Side-chain swaps in a nanobody modelled against arsenate reductase

A glutamate on a helix near the C-terminus of the target, arsenate reductase, stood out at the binding site, where two loops of the starting nanobody met its acidic side chain. All structures and outcomes described here came from computational prediction, and none was confirmed by experiment.

Target sequence: MMSIIKIYGIRNCDTVKKALKYLINKNIPHQYIDLRTDSISENEFKTMLDVIGLEILINKRSTTFRSLTEYEKKNINYELVLKFPTLIKRPVLVQDKRIMVGFNEKEYANFLVN

Starting nanobody: QVQLVESGGGLVQAGGSLRLSCAASRYTSSMKIVAWFRRAPGKEREFVAAILWLGGTTYYADSVKGRFTISRDHAKNTVSLQMNSLRPEDTAVYYCAITAIYSLIFPPGDFSYWGQGTRVTVSA

A model of the two together, with the target as the first chain:
């Protein structure tokens, strides 16, 4: 029994477009989850935190992050991520508890072989 | 292409200490997790310790918890493994490896680049 590959992102992001094109061109079965329209579940968020943590998951370079209050920056939680999905780095590629962040063809090839 | 070079192996008596080092020739995007694996004669590679390059979170195999410490140095692109209270069963070739795949179980197949290994022998 194989777990489906899930990819989280926002469609107008160039890196997400590249990742999706790669998966399609390689005929990899996957589920795309749009962070704005589909919302990440609390269990999915907790799994990401367990595996990679907030420091890796959160896009501190985003205008969204820079616009947060100092309190919000120090207290990022599920509610804040639901309110501001662009806080999450993208794409996030997940199969079971294996996670990649960002897109690189060689790294995706390695992920998909195993 | 990144190259990983391990050093610091050698012969040590049980109860002793060694410090292993893994130097990367350059930073690469595949360097999200740096891990140490080991292979004893006649056995498969087994996970020893890992560190997340950015976050600094560390992970240890149960057999080495409390005795081994993994650390990283961003400026030198190095990862170190301090091995204390060494036992004869720690005898193995120790390998440094990197991957861009985050996980909590660290299967060897997820690791993209491997060093050549450094031999550690712990005598009774």
């Amino acid at each position: 029994m194989m777990s489906i590959i899930k990819i989280y992102g926002i469609r107008n992001c160039d890196t997400v477009k590249k990742a999706l094109k790669y998966l399609i061109n390689k005929n990899i079965p996957h589920q795309y989850i749009d962070l704005r329209t589909d919302s990440i579940s609390e269990n999915e968020f907790k799994t990401m935190l367990d595996v990679i943590g907030l420091e890796i998951l959160i896009n501190k370079r985003s205008t969204t992050f820079r616009s947060l209050t100092e309190y919000e920056k120090k207290n990022i939680n599920y509610e804040l991520v639901l309110k501001f999905p662009t806080l999450i780095k993208r794409p996030v590629l997940v199969q079971d508890k294996r996670i990649m962040v960002g897109f690189n063809e060689k790294e995706y090839a390695n992920f998909l072989v195993n | 292409q990144v190259q990983l070079v391990e050093s610091g192996g050698g012969l040590v008596q049980a109860g002793g200490s060694l410090r292993l080092s893994c130097a990367a020739s350059r930073y690469t995007s595949s360097m999200k997790i740096v891990a140490w694996f080991r292979r004893a004669p006649g056995k498969e590679r087994e996970f020893v310790a890992a560190i997340l390059w950015l976050g600094g979170t560390t992970y240890y195999a149960d057999s080495v918890k409390g005795r081994f410490t993994i650390s990283r140095d961003h400026a030198k692109n190095t990862v170190s493994l301090q091995m204390n209270s060494l036992r004869p069963e720690d005898t193995a070739v120790y390998y440094c490896a990197i991957t861009a795949i985050y996980s909590l179980i660290f299967p060897p197949g997820d690791f993209s680049y491997w060093g050549q290994g450094t031999r550690v022998t712990v005598s009774a």

Numbering runs sequentially along each chain and follows no antibody scheme. The glutamate, target E107, formed hydrogen bonds with binder S29 and S30 in CDR1 and lay against A100 in CDR3. Binder I101 rested on target R98, M100 and F111, binder Y102 met target I52, I56 and I99, and binder D110 formed a salt bridge with target R98. Each candidate was made by swapping residues in the best binder so far, called the parent.

Candidate 1. With F to Y at position 111 and Y to E at position 113, both in CDR3, predicted binding came out stronger than for the parent. Binder residue 111 had no steady target contact in either form. E113 gave up the tyrosine's hydrogen bond to target K106, and binder S112 lost its bond to target N110. The contacts did not explain the gain, and neither swap could be credited alone. Both were carried forward.

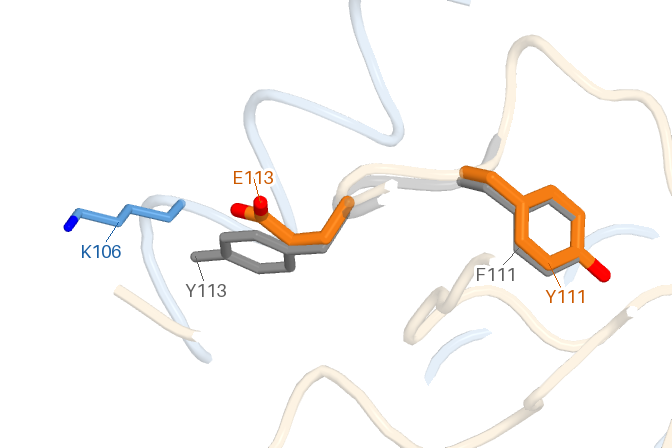
Y to E at position 113 and F to Y at position 111 with target K106, showing old side chains in gray, new ones in orange and the target in blue. Throughout, dashed lines are the polar contacts of just the one model drawn; the text follows the consensus of the predictions, so the two can differ.

Candidate 2. When S to R was made at position 30 in CDR1, the binder was predicted to bind worse. The backbone hydrogen bond to target E107 gave way to simple packing, and the arginine came close to target K106. The lost bond and the neighboring positive charges probably outweighed a new contact between binder L104 and target D50. The parent was retained.

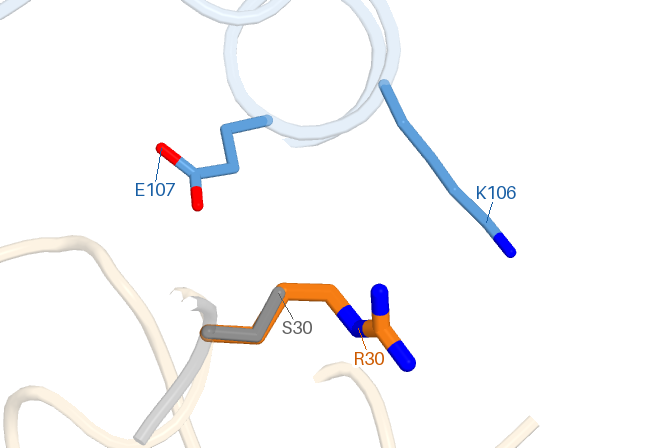
S to R at position 30, with target K106 and E107.

Candidate 3. The variant with A to F at position 100 and G to T at position 109, both in CDR3, showed a large loss in computed affinity. In the parent, A100 lay against target E107 and G109 made a backbone hydrogen bond to target N114. The candidate could not be placed reliably on the target and was dropped. Crowding by the phenyl ring was plausible, but the two swaps could not be separated.

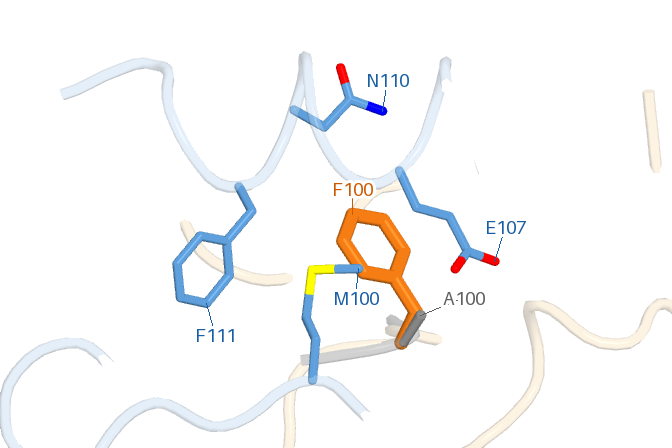
A to F at position 100, with target M100, E107, N110 and F111.

Candidate 4. K to R at position 32 in CDR1 was assessed, and the binder underperformed the parent in the prediction. The lysine had grazed target E107, whereas the arginine held no steady contact, and binder L54 lost its packing against target I56. The charge was unchanged, so the bulkier guanidinium group may have shifted the nearby loops. The lysine stayed.

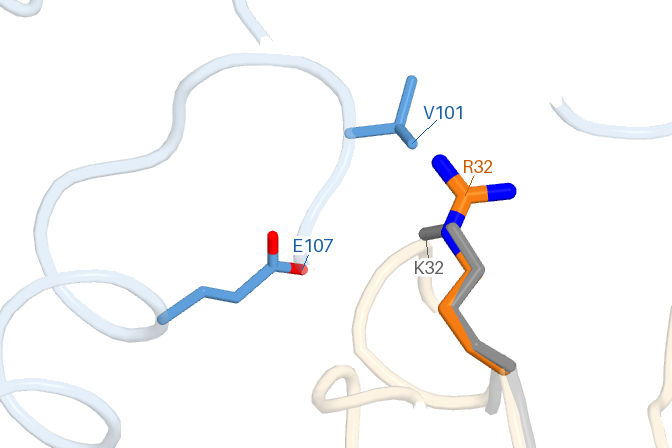
K to R at position 32, with target V101 and E107.

Candidate 5. G to T at position 55 in CDR2 was tried, and modelled binding rose. The glycine had only brushed target E55, while the threonine packed against both E55 and I56 on the target helix. A short, branched side chain apparently covered surface that glycine had left open. This candidate became the parent.

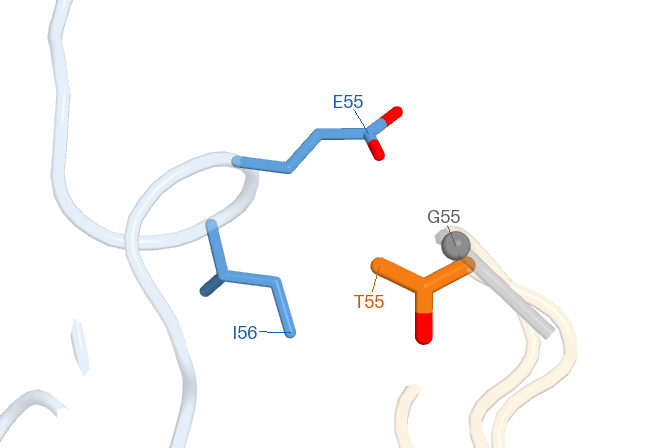
G to T at position 55, with target E55 and I56.

Candidate 6. With I to A at position 33 in CDR1, predicted binding came out about equal to that of the parent. Neither residue made steady contact with the target, which probably explained why shortening the side chain mattered so little. The swap was not kept.

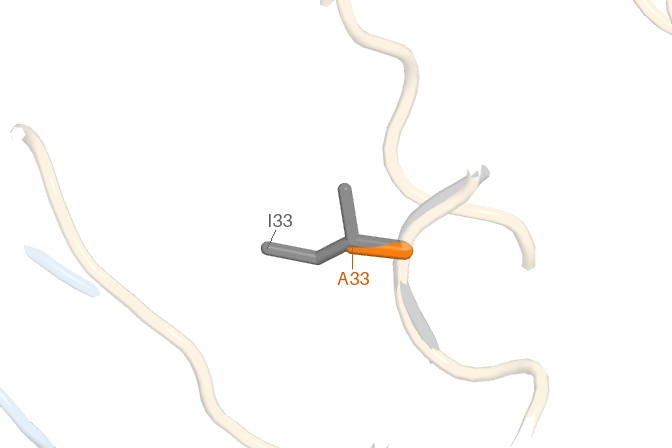
I to A at position 33, with no target residue close enough to be drawn.

Candidate 7. When S to Y at position 30 in CDR1 and T to K at position 55 in CDR2 were made together, the binder was predicted to bind far worse. Y30 leaned on target E107 without the serine's hydrogen bonds, and binder S29 also lost its bond to that glutamate. K55 exchanged packing against target E55 and I56 for a salt bridge with E55. The new ion pair evidently did not offset the losses, although this candidate could not show how much each swap cost. Both were discarded.

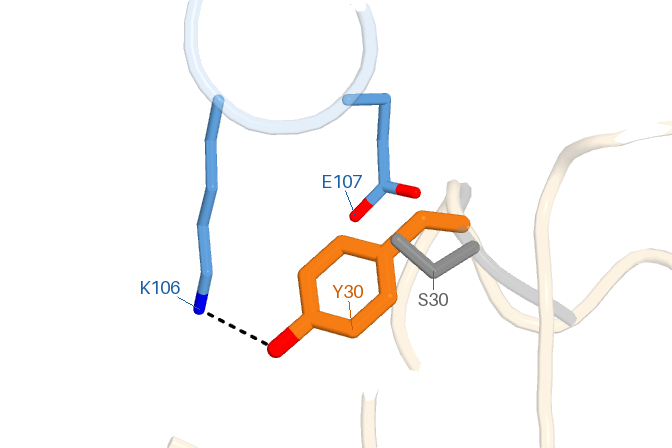
S to Y at position 30, with target K106 and E107.

Candidate 8. The variant with Y to W at position 102 in CDR3 showed a large loss in predicted affinity. The tyrosine had nestled among target I52, I56 and I99, with its backbone hydrogen-bonded to that of I99. No dependable complex emerged with tryptophan, so its contacts were unknown. The larger indole may not have fitted this hydrophobic patch while preserving the backbone pairing. The parent stood.

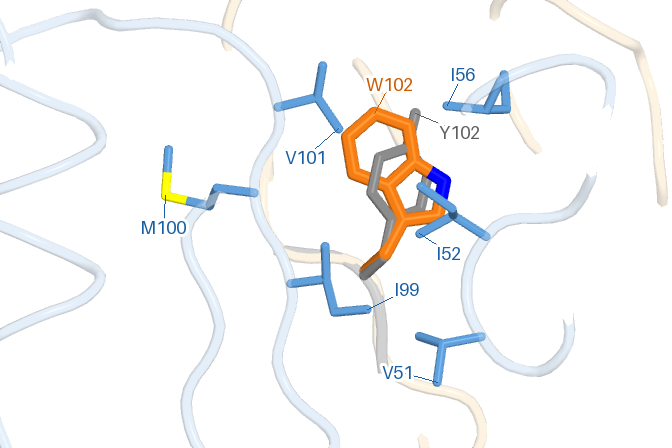
Y to W at position 102, with target V51, I52, I56, I99, M100 and V101.

Candidate 9. Y to V at position 102 was assessed, and the modelled binder fell far short of the parent. Valine kept the backbone bond to target I99 and touched V51 and I52, but no longer packed against I56 or I99. Binder T55 also lost target I56, and binder I101 lost target M100. New contacts of binder A100 with target M100 and binder S103 with target R98 did not compensate. Together with the tryptophan result, this suggested that the patch required a particular size and shape as well as hydrophobicity. The tyrosine stayed.

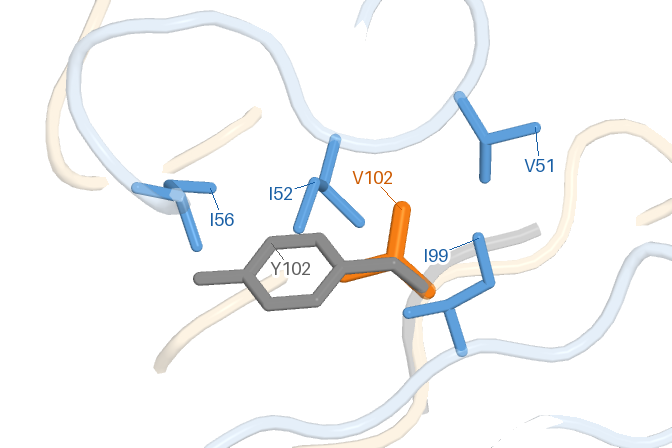
Y to V at position 102, with target V51, I52, I56 and I99.

Candidate 10. S to I at position 30 in CDR1 was tried with I to Y at position 101 in CDR3, and modelled binding dropped sharply. In the parent, S30 hydrogen-bonded to target E107, and I101 sat against target R98, M100 and F111. The candidate's placement was too uncertain for contacts to be read. Loss of the serine hydroxyl, crowding by the new ring, or both could have been responsible. Neither swap was kept.

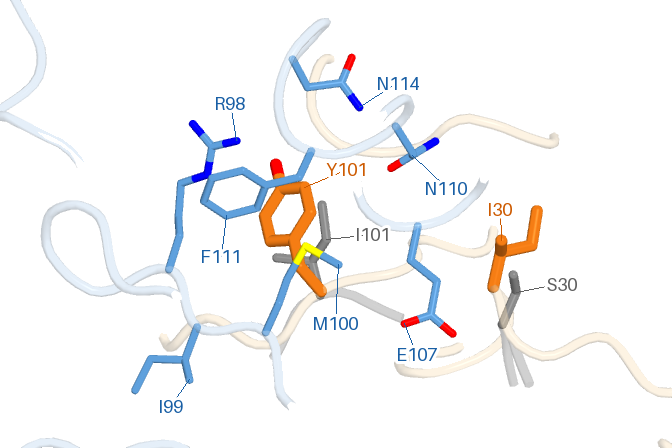
I to Y at position 101 and S to I at position 30, with target residues including R98, M100, E107 and F111.

Candidate 11. With G to R at position 109 in CDR3, predicted binding came out stronger than for the parent. The glycine's backbone hydrogen bond to target N114 disappeared, and the arginine made only glancing contact with target N110. These changes did not account for the improvement. The swap was carried forward.

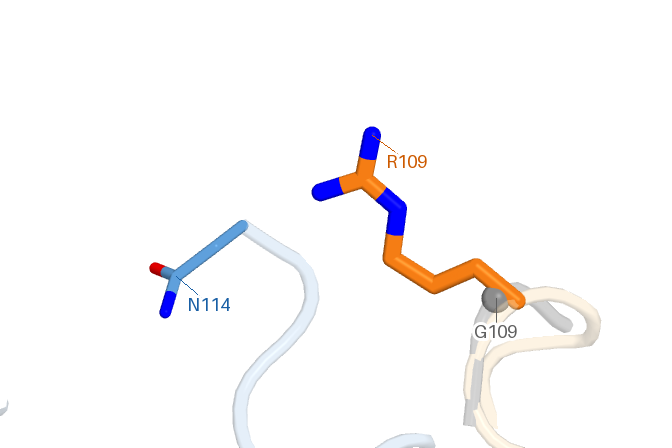
G to R at position 109, with target N114.

Candidate 12. When T to V was made at position 55 in CDR2, the binder was predicted to bind about equally well. Valine, which resembles threonine in shape but has a methyl in place of the hydroxyl, kept the packing against target E55 and I56. The benefit at this position therefore seemed to come from compact, branched bulk, with little need for the hydroxyl. The parent kept its threonine.

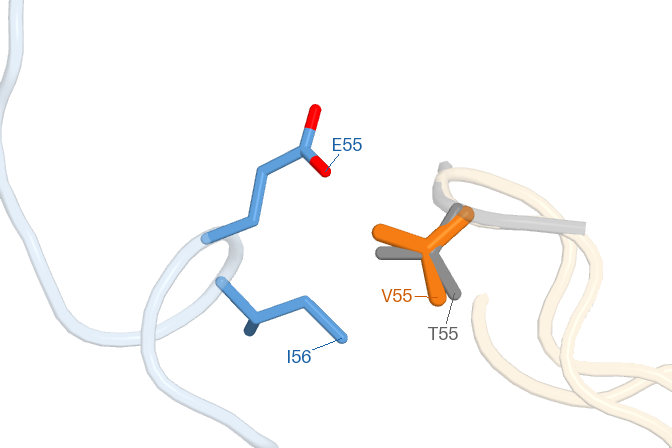
T to V at position 55, with target E55 and I56.

Candidate 13. The variant with A to V at position 100 in CDR3 showed a large loss in computed affinity. Valine still touched target E107 and also reached M100, but binder S30 lost its hydrogen bonds to E107, and binder I101 lost its own contact with M100. The added methyl groups appeared to displace useful neighbors in a tight space, a reading also consistent with the phenylalanine in candidate 3. Alanine was retained.

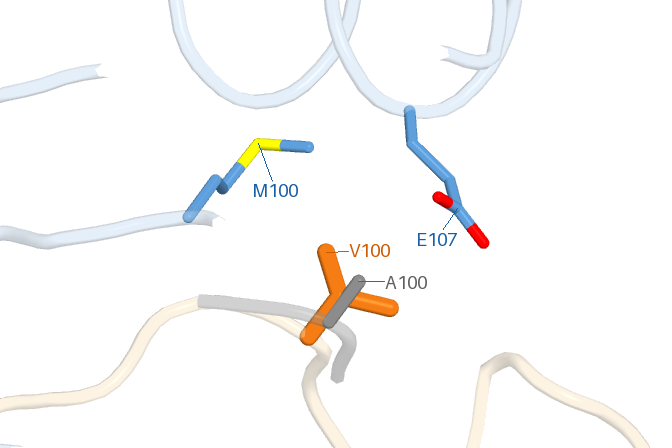
A to V at position 100, with target M100 and E107.

Candidate 14. T to K at position 55 was assessed alone, and the binder underperformed the parent by a wide margin in the prediction. Lysine lay against target E55 but lost I56, and the salt bridge of candidate 7 was absent. A long, charged chain seemed a poor substitute for a short branch beside the hydrophobic isoleucine. This swap might thus have explained much of the loss in candidate 7, leaving the cost of Y30 unresolved. It was rejected.

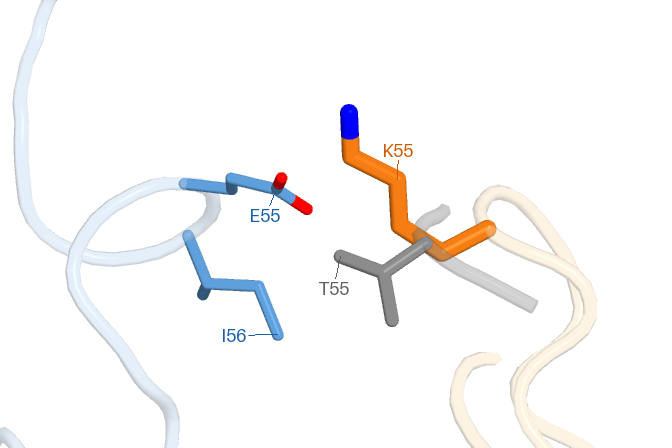
T to K at position 55, with target E55 and I56.

Candidate 15. L to F at position 54 in CDR2 was tried, and modelled binding dropped. The leucine had lightly touched target I56, whereas the phenylalanine found no steady partner. The rigid ring may have fitted this edge of the site less well, although so faint a contact offered only a partial explanation. The parent was unchanged.

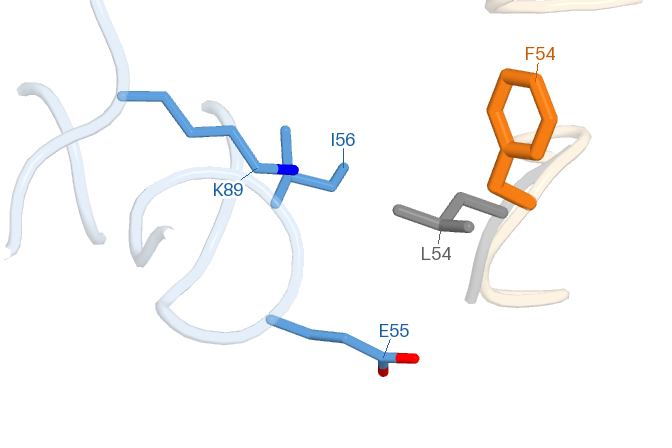
L to F at position 54, with target E55, I56 and K89.

Candidate 16. With Y to H at position 102 and L to G at position 104, both in CDR3, predicted binding came out far weaker than for the parent. Y102 had covered target I52, I56 and I99, and L104 had rested on target D50 and V51. No trustworthy arrangement was obtained for the candidate. A smaller, more polar ring and a deleted side chain would both reduce nonpolar contact, but their shares could not be distinguished. Both swaps were dropped.

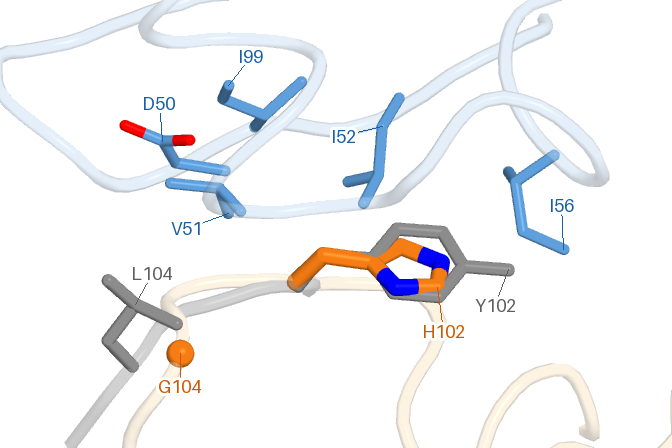
Y to H at position 102 and L to G at position 104, with target D50, V51, I52, I56 and I99.

Candidate 17. When I to H was made at position 33 in CDR1, the binder was predicted to bind worse. Neither residue engaged the target steadily, and binder K32 even gained a hydrogen bond to the backbone of target V101, so the contacts did not explain the loss. Since alanine had been tolerated, the polar ring may have disturbed the nanobody's own packing. The swap was not kept.

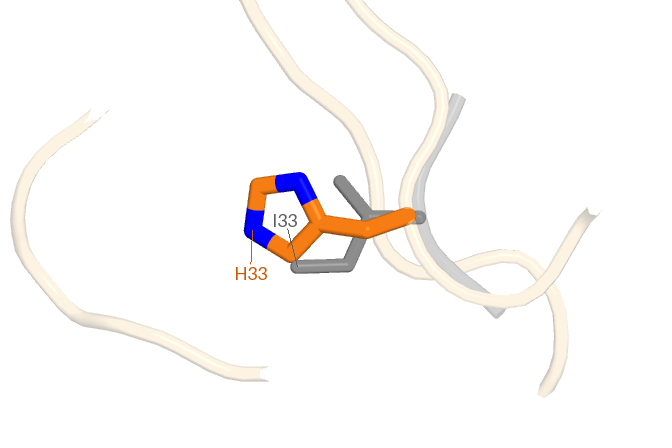
I to H at position 33, with no target residue near enough to be shown.

The best design overall was candidate 11, whose predicted binding was far better than that of the start and whose interface was modelled with confidence. It carried G to T at position 55, G to R at position 109, F to Y at position 111 and Y to E at position 113.

Final nanobody: QVQLVESGGGLVQAGGSLRLSCAASRYTSSMKIVAWFRRAPGKEREFVAAILWLTGTTYYADSVKGRFTISRDHAKNTVSLQMNSLRPEDTAVYYCAITAIYSLIFPPRDYSEWGQGTRVTVSA

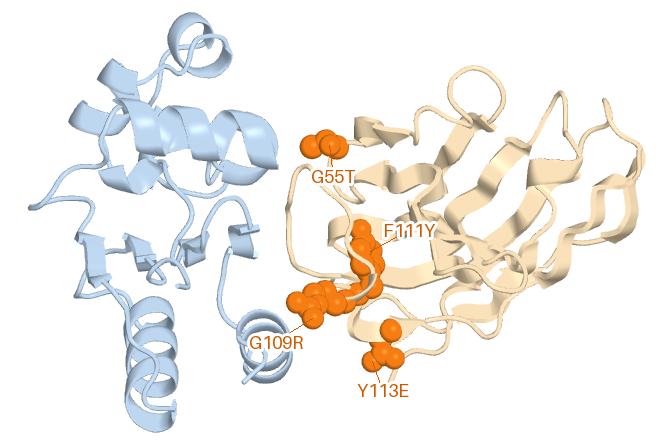
The whole final complex, with the target in pale blue, the binder in pale orange and the side chains that differ from the start as orange spheres.

Taken together, the predictions favored a binder that combined hydrogen bonds to target E107 with closely fitted hydrophobic packing. Around the glutamate, this meant serines at binder positions 29 and 30 and a residue as small as alanine at 100. On the patch formed by target I52, I56 and I99, it meant tyrosine at binder position 102, supported by a short, branched threonine or valine at 55. Binder I101, L104 and the D110 salt bridge to target R98 completed the interface, although none was varied alone. Arginine at 109 and the pairing of Y111 with E113 were also favored, for reasons the contacts did not reveal.

The predictions disfavored extra bulk at binder position 100, tryptophan or valine at 102, and lysine at 55 most strongly. Arginine at 30 or 32, histidine at 33 and phenylalanine at 54 carried smaller but clear penalties. New contacts did not rescue any candidate that gave up hydrogen bonds to target E107 or packing against target I56.